# Side-chain changes in a nanobody against a DUF930 protein

The target was a DUF930 domain-containing protein from an unclassified Mesorhizobium.

Target sequence: MEIPTEEEARASLQAAKPSDWPNLQLSLGQCDKDTLGPGVRCAVDVTYDGLGGQKKRQSIVGFFKTPSGWMASLYQ

Starting nanobody, numbered sequentially along the chain: QVQLVESGGGSVQAGGSLRLSCAASGVIDDNYMMGWFRQAPGKQREFVAAILLFDGYTYYADSVKGRFTITRDNAKNTMYLQMDSLKPEDTAVYYCNARELWASRGSPSYWGQGTQVTVSS

Predicted structure:
């Protein structure tokens, strides 16, 4: 089971939602084989700049590898 | 909105073949991944195969590699799953899925109602 690095996860999530994650930082939690897609599903902790200051969020993100790099699907 | 309708399910003997079709209506463009999932009684739904619409790149679960082939007819907005060398463990309800890769909130996905595949020994 191939899992993205934290930078690969950060970059792919940033690309999926470029305007929602100013100064996105990401920490990978548990990853399991995805049941909703071809790759892995990971719990992630994200930190980003939002209205009124820094925001922190726990999300569930699916990651899958393509020929051109990692892609992310935000589940939660 | 997107609606997905599966067809082509049925009963076959082990070693046989079936071809599933998934017809999509609504807006499906290169920003989608389409795929097949299956659920056997008492088990969790599992990934079977997927195809990226922008370049046609495909994915397969290990349990089906070499036996199943996913394809798409771009002109008809239809995806197919050719299932060869079927085994009793392939028995399940097969669901078509379409997922938008880029969306403003989340990655919305759409599911069909499923089609039964039964493989007897």
């Amino acid at each position: 089971m191939e899992i993205p690095t934290e930078e690969e996860a950060r970059a792919s999530l940033q690309a999926a939602k470029p305007s929602d994650w100013p100064n996105l930082q990401l920490s990978l939690g548990q990853c399991d084989k995805d049941t909703l897609g071809p790759g892995v599903r990971c719990a992630v902790d994200v930190t980003y700049d939002g209205l009124g200051g820094q925001k922190k969020r726990q999300s569930i993100v699916g990651f899958f590898k393509t020929p051109s790099g990692w892609m992310a699907s935000l589940y939660q | 909105q997107v609606q997905l309708v599966e067809s082509g399910g049925g009963s076959v003997q082990a070693g046989g073949s079936l071809r599933l079709s998934c017809a999509a209506s609504g807006v499906i463009d290169d920003n989608y991944m389409m795929g097949w999932f299956r659920q056997a009684p008492g088990k969790q739904r599992e990934f079977v195969a997927a195809i990226l619409l922008f370049d046609g790149y495909t994915y397969y679960a290990d349990s089906v590699k070499g036996r199943f082939t996913i394809t798409r007819d771009n002109a008809k907005n239809t995806m197919y799953l050719q299932m060869d060398s079927l085994k009793p463990e392939d028995t399940a309800v097969y669901y078509c899925n379409a997922r938008e890769l880029w969306a403003s909130r989340g990655s919305p996905s759409y599911w069909g109602q499923g089609t039964q595949v039964t493989v007897s020994s």

Every structure and effect described here came from computer prediction of the interface, not from measurement.

1. What S109→F did, basically, was leave predicted binding as it was. In the binder's CDR3, the serine had no steady partner, whereas the phenylalanine lay against target L36 and Y75. That hydrophobic contact was not enough on its own, and the starting design remained the reference, the best design so far.

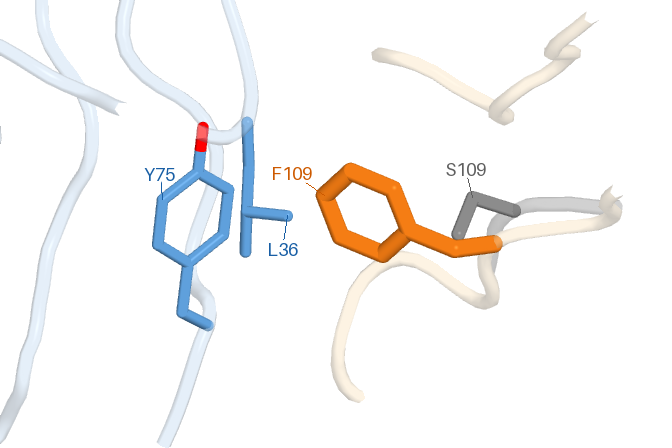
S109→F beside target L36 and Y75, with the old side chain gray, the new one orange and target residues blue. These views use one predicted model apiece and draw its polar contacts as dashes; a bond that most other predictions lack is treated as absent in the text.

2. For the Y57→F mutant, the prediction was parity with the reference. Either ring at this CDR2 position rested on target P67, suggesting that the hydroxyl mattered little. The tyrosine stayed.

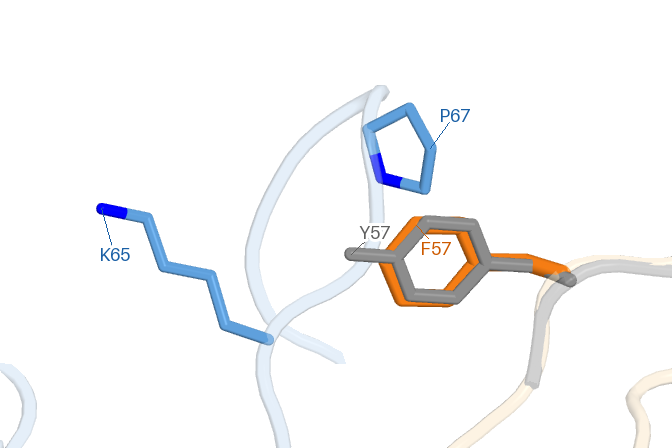
Y57→F with target K65 and P67.

3. The L101→K mutant was classed as reducing predicted affinity. The CDR3 leucine had sat against target F64 and M71, while the lysine mutant could not be placed with confidence. A charge probably suited this greasy patch poorly.

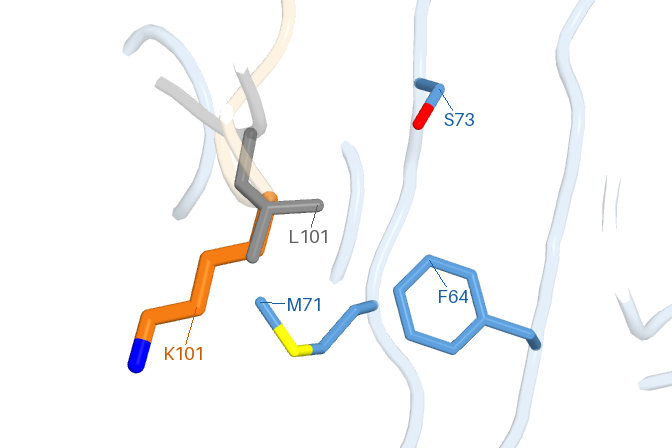
L101→K with target F64, M71 and S73.

4. When F54→I/S109→F was introduced, predicted binding improved, and this mutant became the reference. Position 54 in CDR2 gave up its contact with target M71, and F109 again met target L36 and Y75. Along CDR3, the L101 backbone gained a hydrogen bond to target S73, S104 gained one to target D20, and W102 reached target K17, although Y59 in CDR2 stopped packing against target K65. Since S109→F alone had been neutral, the gain presumably needed the isoleucine, by itself or together with F109.

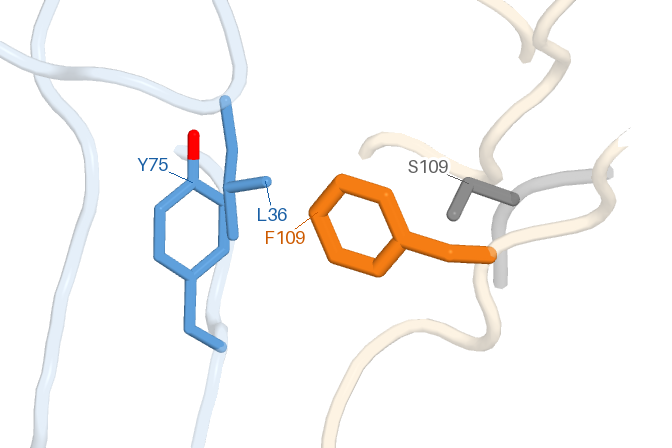
S109→F with target L36 and Y75.

5. What Y57→L/E100→N did was reduce predicted binding. The leucine still touched target P67, but position 100 in CDR3 lost its glancing contact with target S73. Two hydrogen bonds also went, from binder L101 to target S73 and from binder S107 to the target L74 backbone. A loosened CDR3 may explain the loss, though this mutant did not separate the two changes.

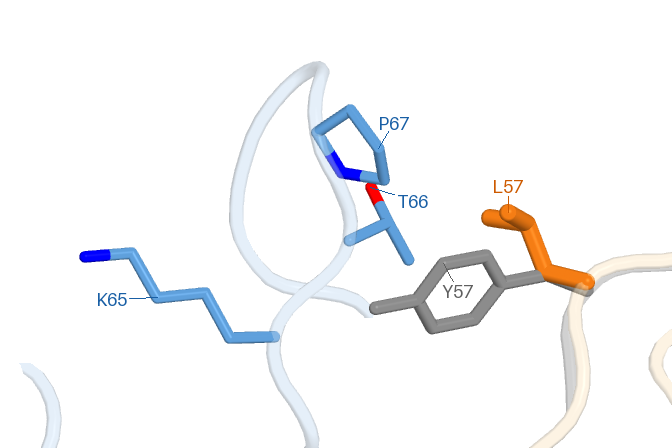
Y57→L with target K65, T66 and P67.

6. Binding was modelled for L101→H/R105→L/S107→V, all in CDR3, and the result was a loss. The histidine lay against target F64 and M71, and position 105 traded a brush with target R57 for packing against target L74 and Q76. The valine, however, lost both of the serine's hydrogen bonds to the target L74 backbone, and binder S104 let go of target D20. Extra packing apparently did not repay the lost polar contacts.

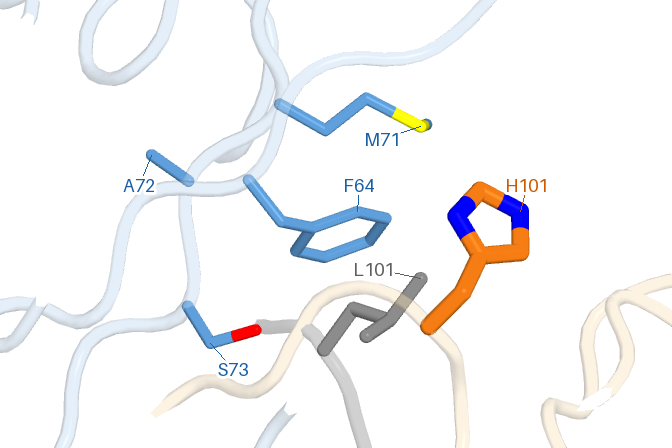
L101→H with target F64, M71, A72 and S73.

7. The S104→R/S107→A/P108→K mutant was predicted to be affinity-enhancing and became the reference. In CDR3, the arginine turned a hydrogen bond with target D20 into a salt bridge. The alanine gave up one hydrogen bond to target L74, but kept the backbone-to-backbone one and nestled against target Y75. Position 108 had no steady partner before or after. Charge pairing and a snug fit along the target strand were both plausible contributors, but no change was tested alone.

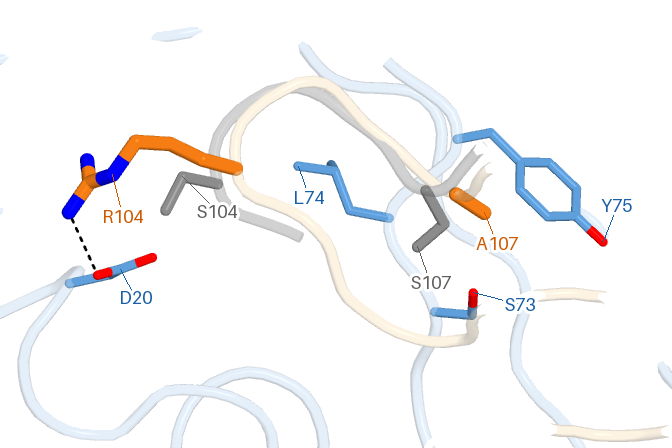
S107→A and S104→R with target D20, S73, L74 and Y75.

8. When L52→M/Y59→R/G106→Y was introduced, predicted binding was greatly weakened. In CDR2, the methionine lost the leucine's contact with target F64, and the arginine kept the hydrogen bond to the target K65 backbone but no longer covered target P38. In CDR3, the new tyrosine hydrogen-bonded to target R57 and lay along target L74, Y75 and Q76, while binder L101 came off target F64 and S73. The hydrophobic packing given up probably outweighed these additions.

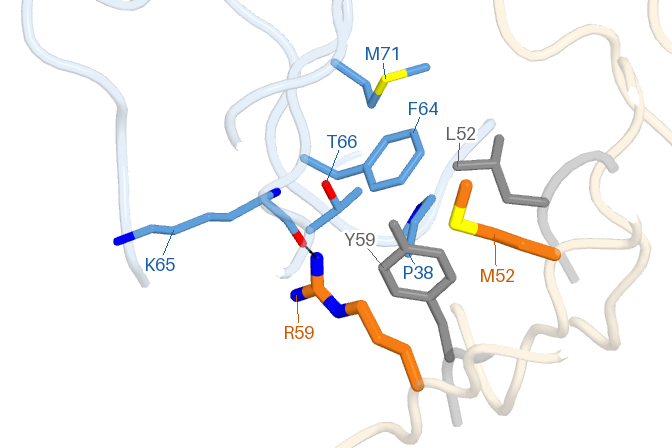
Y59→R and L52→M with target P38, F64, K65, T66 and M71.

9. What L101→F/F109→L did was cut predicted binding sharply. In the reference, L101 had contacted target F64 and S73, and F109 had covered target L36 and Y75. The mutant gave no reliable structure, so its contacts could not explain the drop.

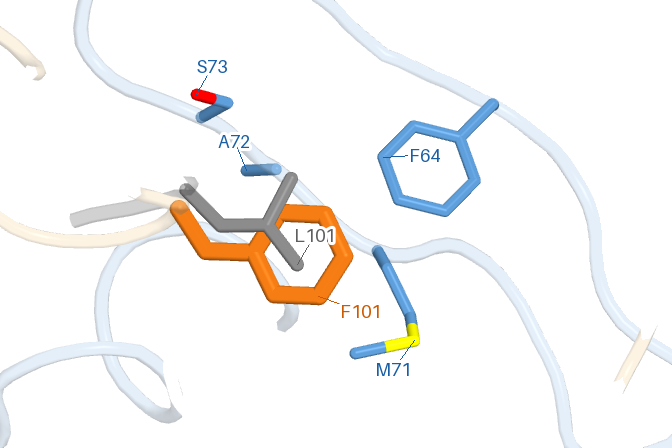
L101→F with target F64, M71, A72 and S73.

10. For F109→H, the computed result was a large loss of binding. The histidine kept target Y75 but lost target L36, and a new hydrogen bond from binder W102 to the target A16 backbone did not compensate. The smaller, more polar ring seemed unable to span both hydrophobic partners.

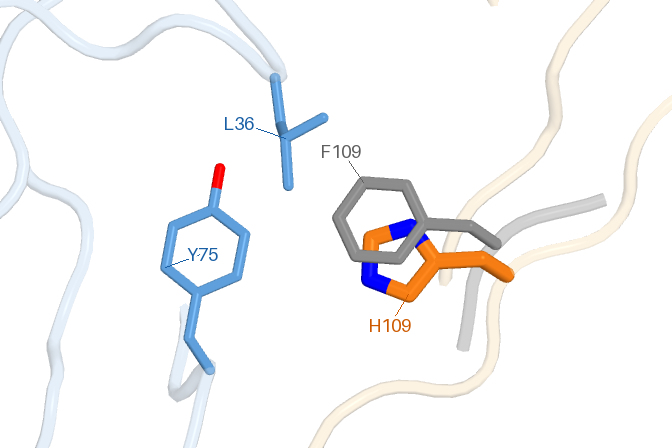
F109→H with target L36 and Y75.

11. The single mutant L101→F was classed as strongly reducing predicted affinity. The ring touched target M71 as well as F64, but the backbone hydrogen bond to target S73 disappeared. Hydrophobicity alone was evidently insufficient here, and leucine's shape may simply have fitted better.

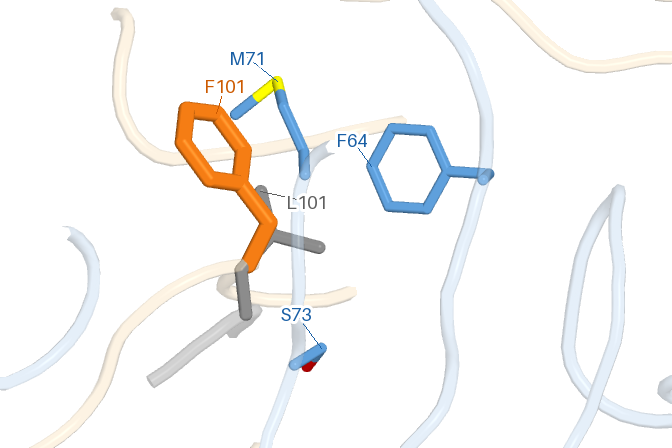
L101→F with target F64, M71 and S73.

12. When R99→S was introduced, modelled binding weakened. This CDR3 arginine had hydrogen-bonded to the target L36 backbone and to target Y75, and the serine kept only the packing against Y75. The binder shifted, and its framework residues F37 and F47 found new contacts, but binder L101 and A107 lost their hydrogen bonds to the target strand. Arginine's long polar reach probably helped set the binding orientation.

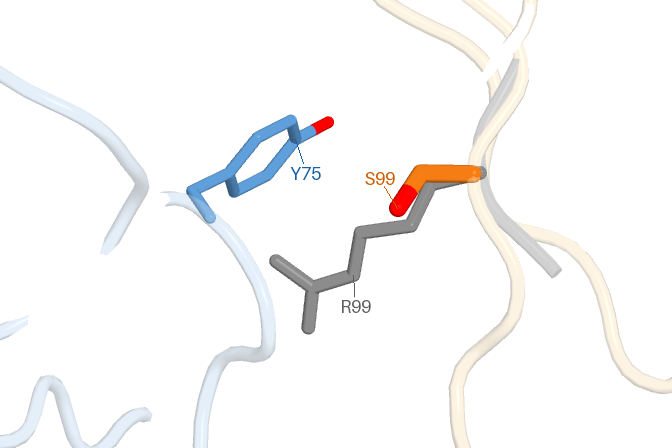
R99→S with target Y75, the old binder overlaid on the new pose.

13. What L52→I/L101→I/G106→R did was lower predicted binding steeply. I52 only grazed target F64, where the leucine had packed. I101 kept target F64 and S73 and added M71, and R106 leaned on target Y75, which the glycine had scarcely reached. Isoleucine's branching near the backbone may have fitted poorly, but the contacts did not explain so large a loss.

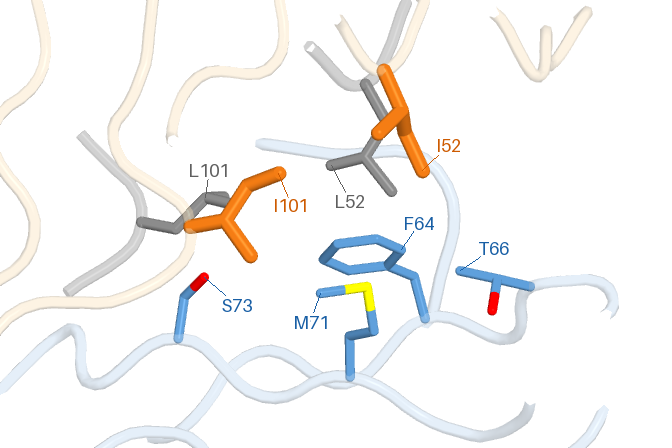
L101→I and L52→I with target F64, T66, M71 and S73.

14. Binding was modelled for Y57→L alone, and it fell below the reference. This time the leucine made no steady contact with target P67. Binder Y59 and A107 lost their hydrogen bonds to target K65 and L74, respectively, and binder L101 left target F64, despite some new CDR2 packing. Since phenylalanine had been tolerated, a flat ring against the proline seemed to be what counted.

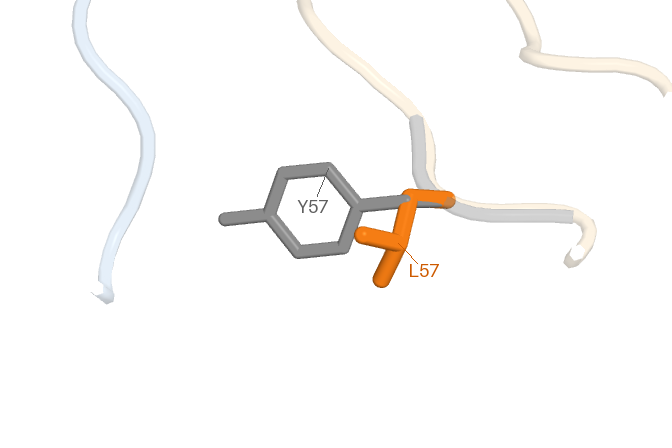
Y57→L, with the old binder overlaid on the new pose.

15. The M34→L mutant was predicted to be strongly affinity-enhancing and became the reference. Neither side chain at this CDR1 position steadily touched the target, and the only new contact, binder R99 against target S73, hardly explained the gain. This position usually points into a nanobody's core, so the leucine may have steadied the binding loops from within.

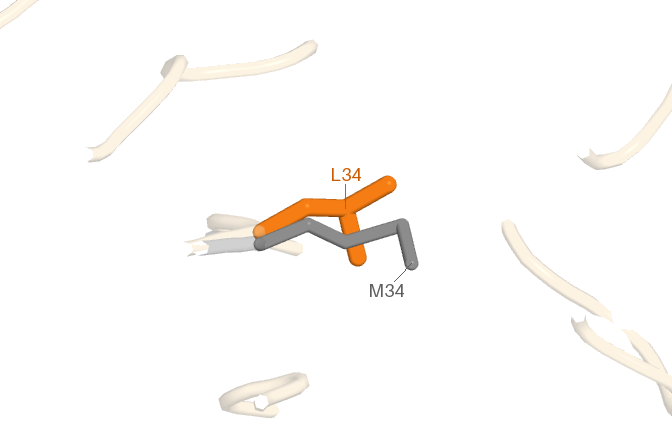
M34→L in the binder.

16. When F109→Y was introduced, predicted binding was much weaker. The tyrosine held neither target L36 nor Y75, and binder L101 replaced R99 in packing against target S73. As with histidine, a more polar ring appeared unwelcome on this hydrophobic patch.

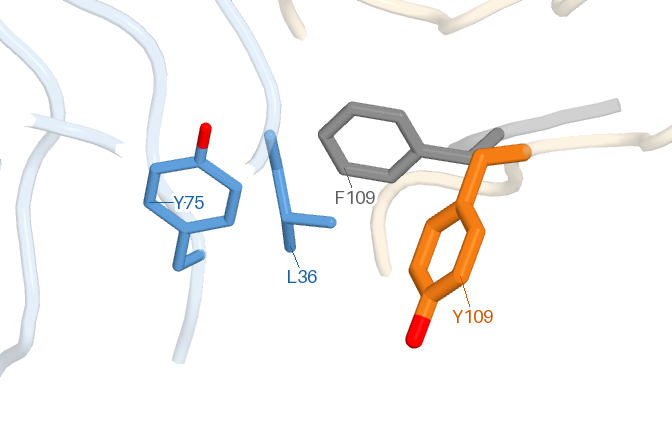
F109→Y with target L36 and Y75.

17. What Y57→V/Y59→F/G106→R did was reduce predicted binding severely. The valine barely reached target P67. The phenylalanine packed against target P38, F64 and T66 but, lacking a hydroxyl, lost the hydrogen bond to the target K65 backbone. The arginine, like the glycine, only skimmed the target, and binder L101 came off target F64. A weakened CDR2 grip was a reasonable explanation, though no single change could be blamed.

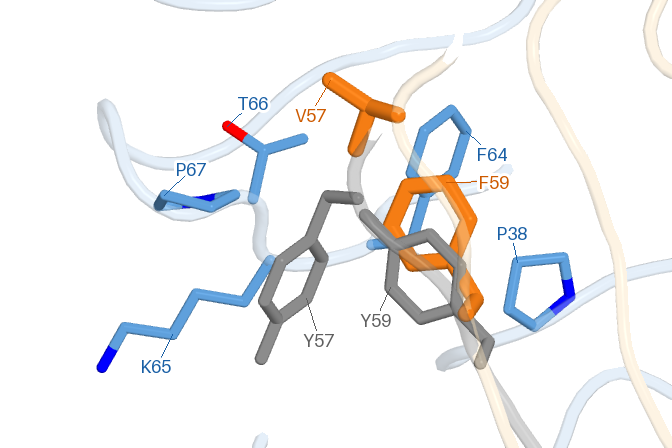
Y59→F and Y57→V with target P38, F64, K65, T66 and P67.

The best design overall was mutant 15, carrying M34→L/F54→I/S104→R/S107→A/P108→K/S109→F. It was predicted to bind far better than the starting nanobody, with a confidently modelled interface.

Final sequence: QVQLVESGGGSVQAGGSLRLSCAASGVIDDNYMLGWFRQAPGKQREFVAAILLIDGYTYYADSVKGRFTITRDNAKNTMYLQMDSLKPEDTAVYYCNARELWARRGAKFYWGQGTQVTVSS

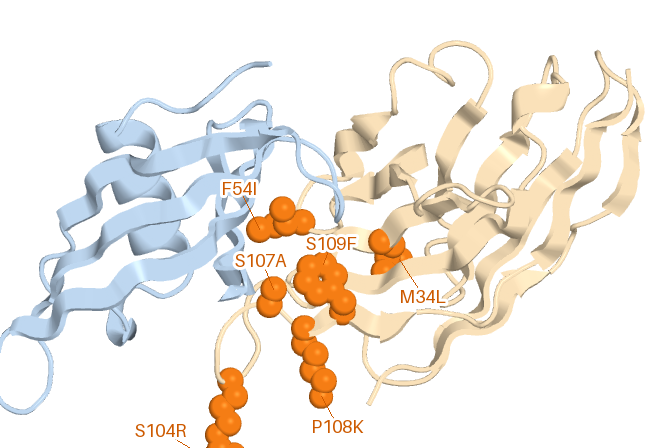
The final complex, with the target pale blue, the binder pale orange and side chains that differ from the start as orange spheres.

So what did this target want? The predictions favored well-fitted hydrophobic cover over target P38 and F64, supplied by binder M33, F47, L52, Y59 and L101. In CDR2 they favored an aromatic ring at 57 against target P67, and the best design kept tyrosine at 59 for its bond to the target K65 backbone. Around target L36 and Y75, they favored arginine at 99 for hydrogen bonding and phenylalanine at 109 for nonpolar packing, with binder F37 also resting on L36.

Elsewhere in CDR3, W102 lay against target A16, K17, W21 and L74, and a small residue at 107 allowed backbone pairing with target L74. Leucine at binder position 34 helped without touching the target. Binder I54, R104, A107 and K108 were favored only in combinations, and the salt bridge from R104 to target D20 was not among the final design's steady contacts.

The predictions argued against replacing binder L101, even with another hydrophobic residue, and against shortening R99, removing the ring at 57 or making the ring at 109 more polar. Bulky replacements for G106 and substitutes for L52 appeared only in losing combinations, so they remained suspect rather than individually ruled out. Added packing tended not to pay when it cost the binder its hydrogen bonds to the target's strands.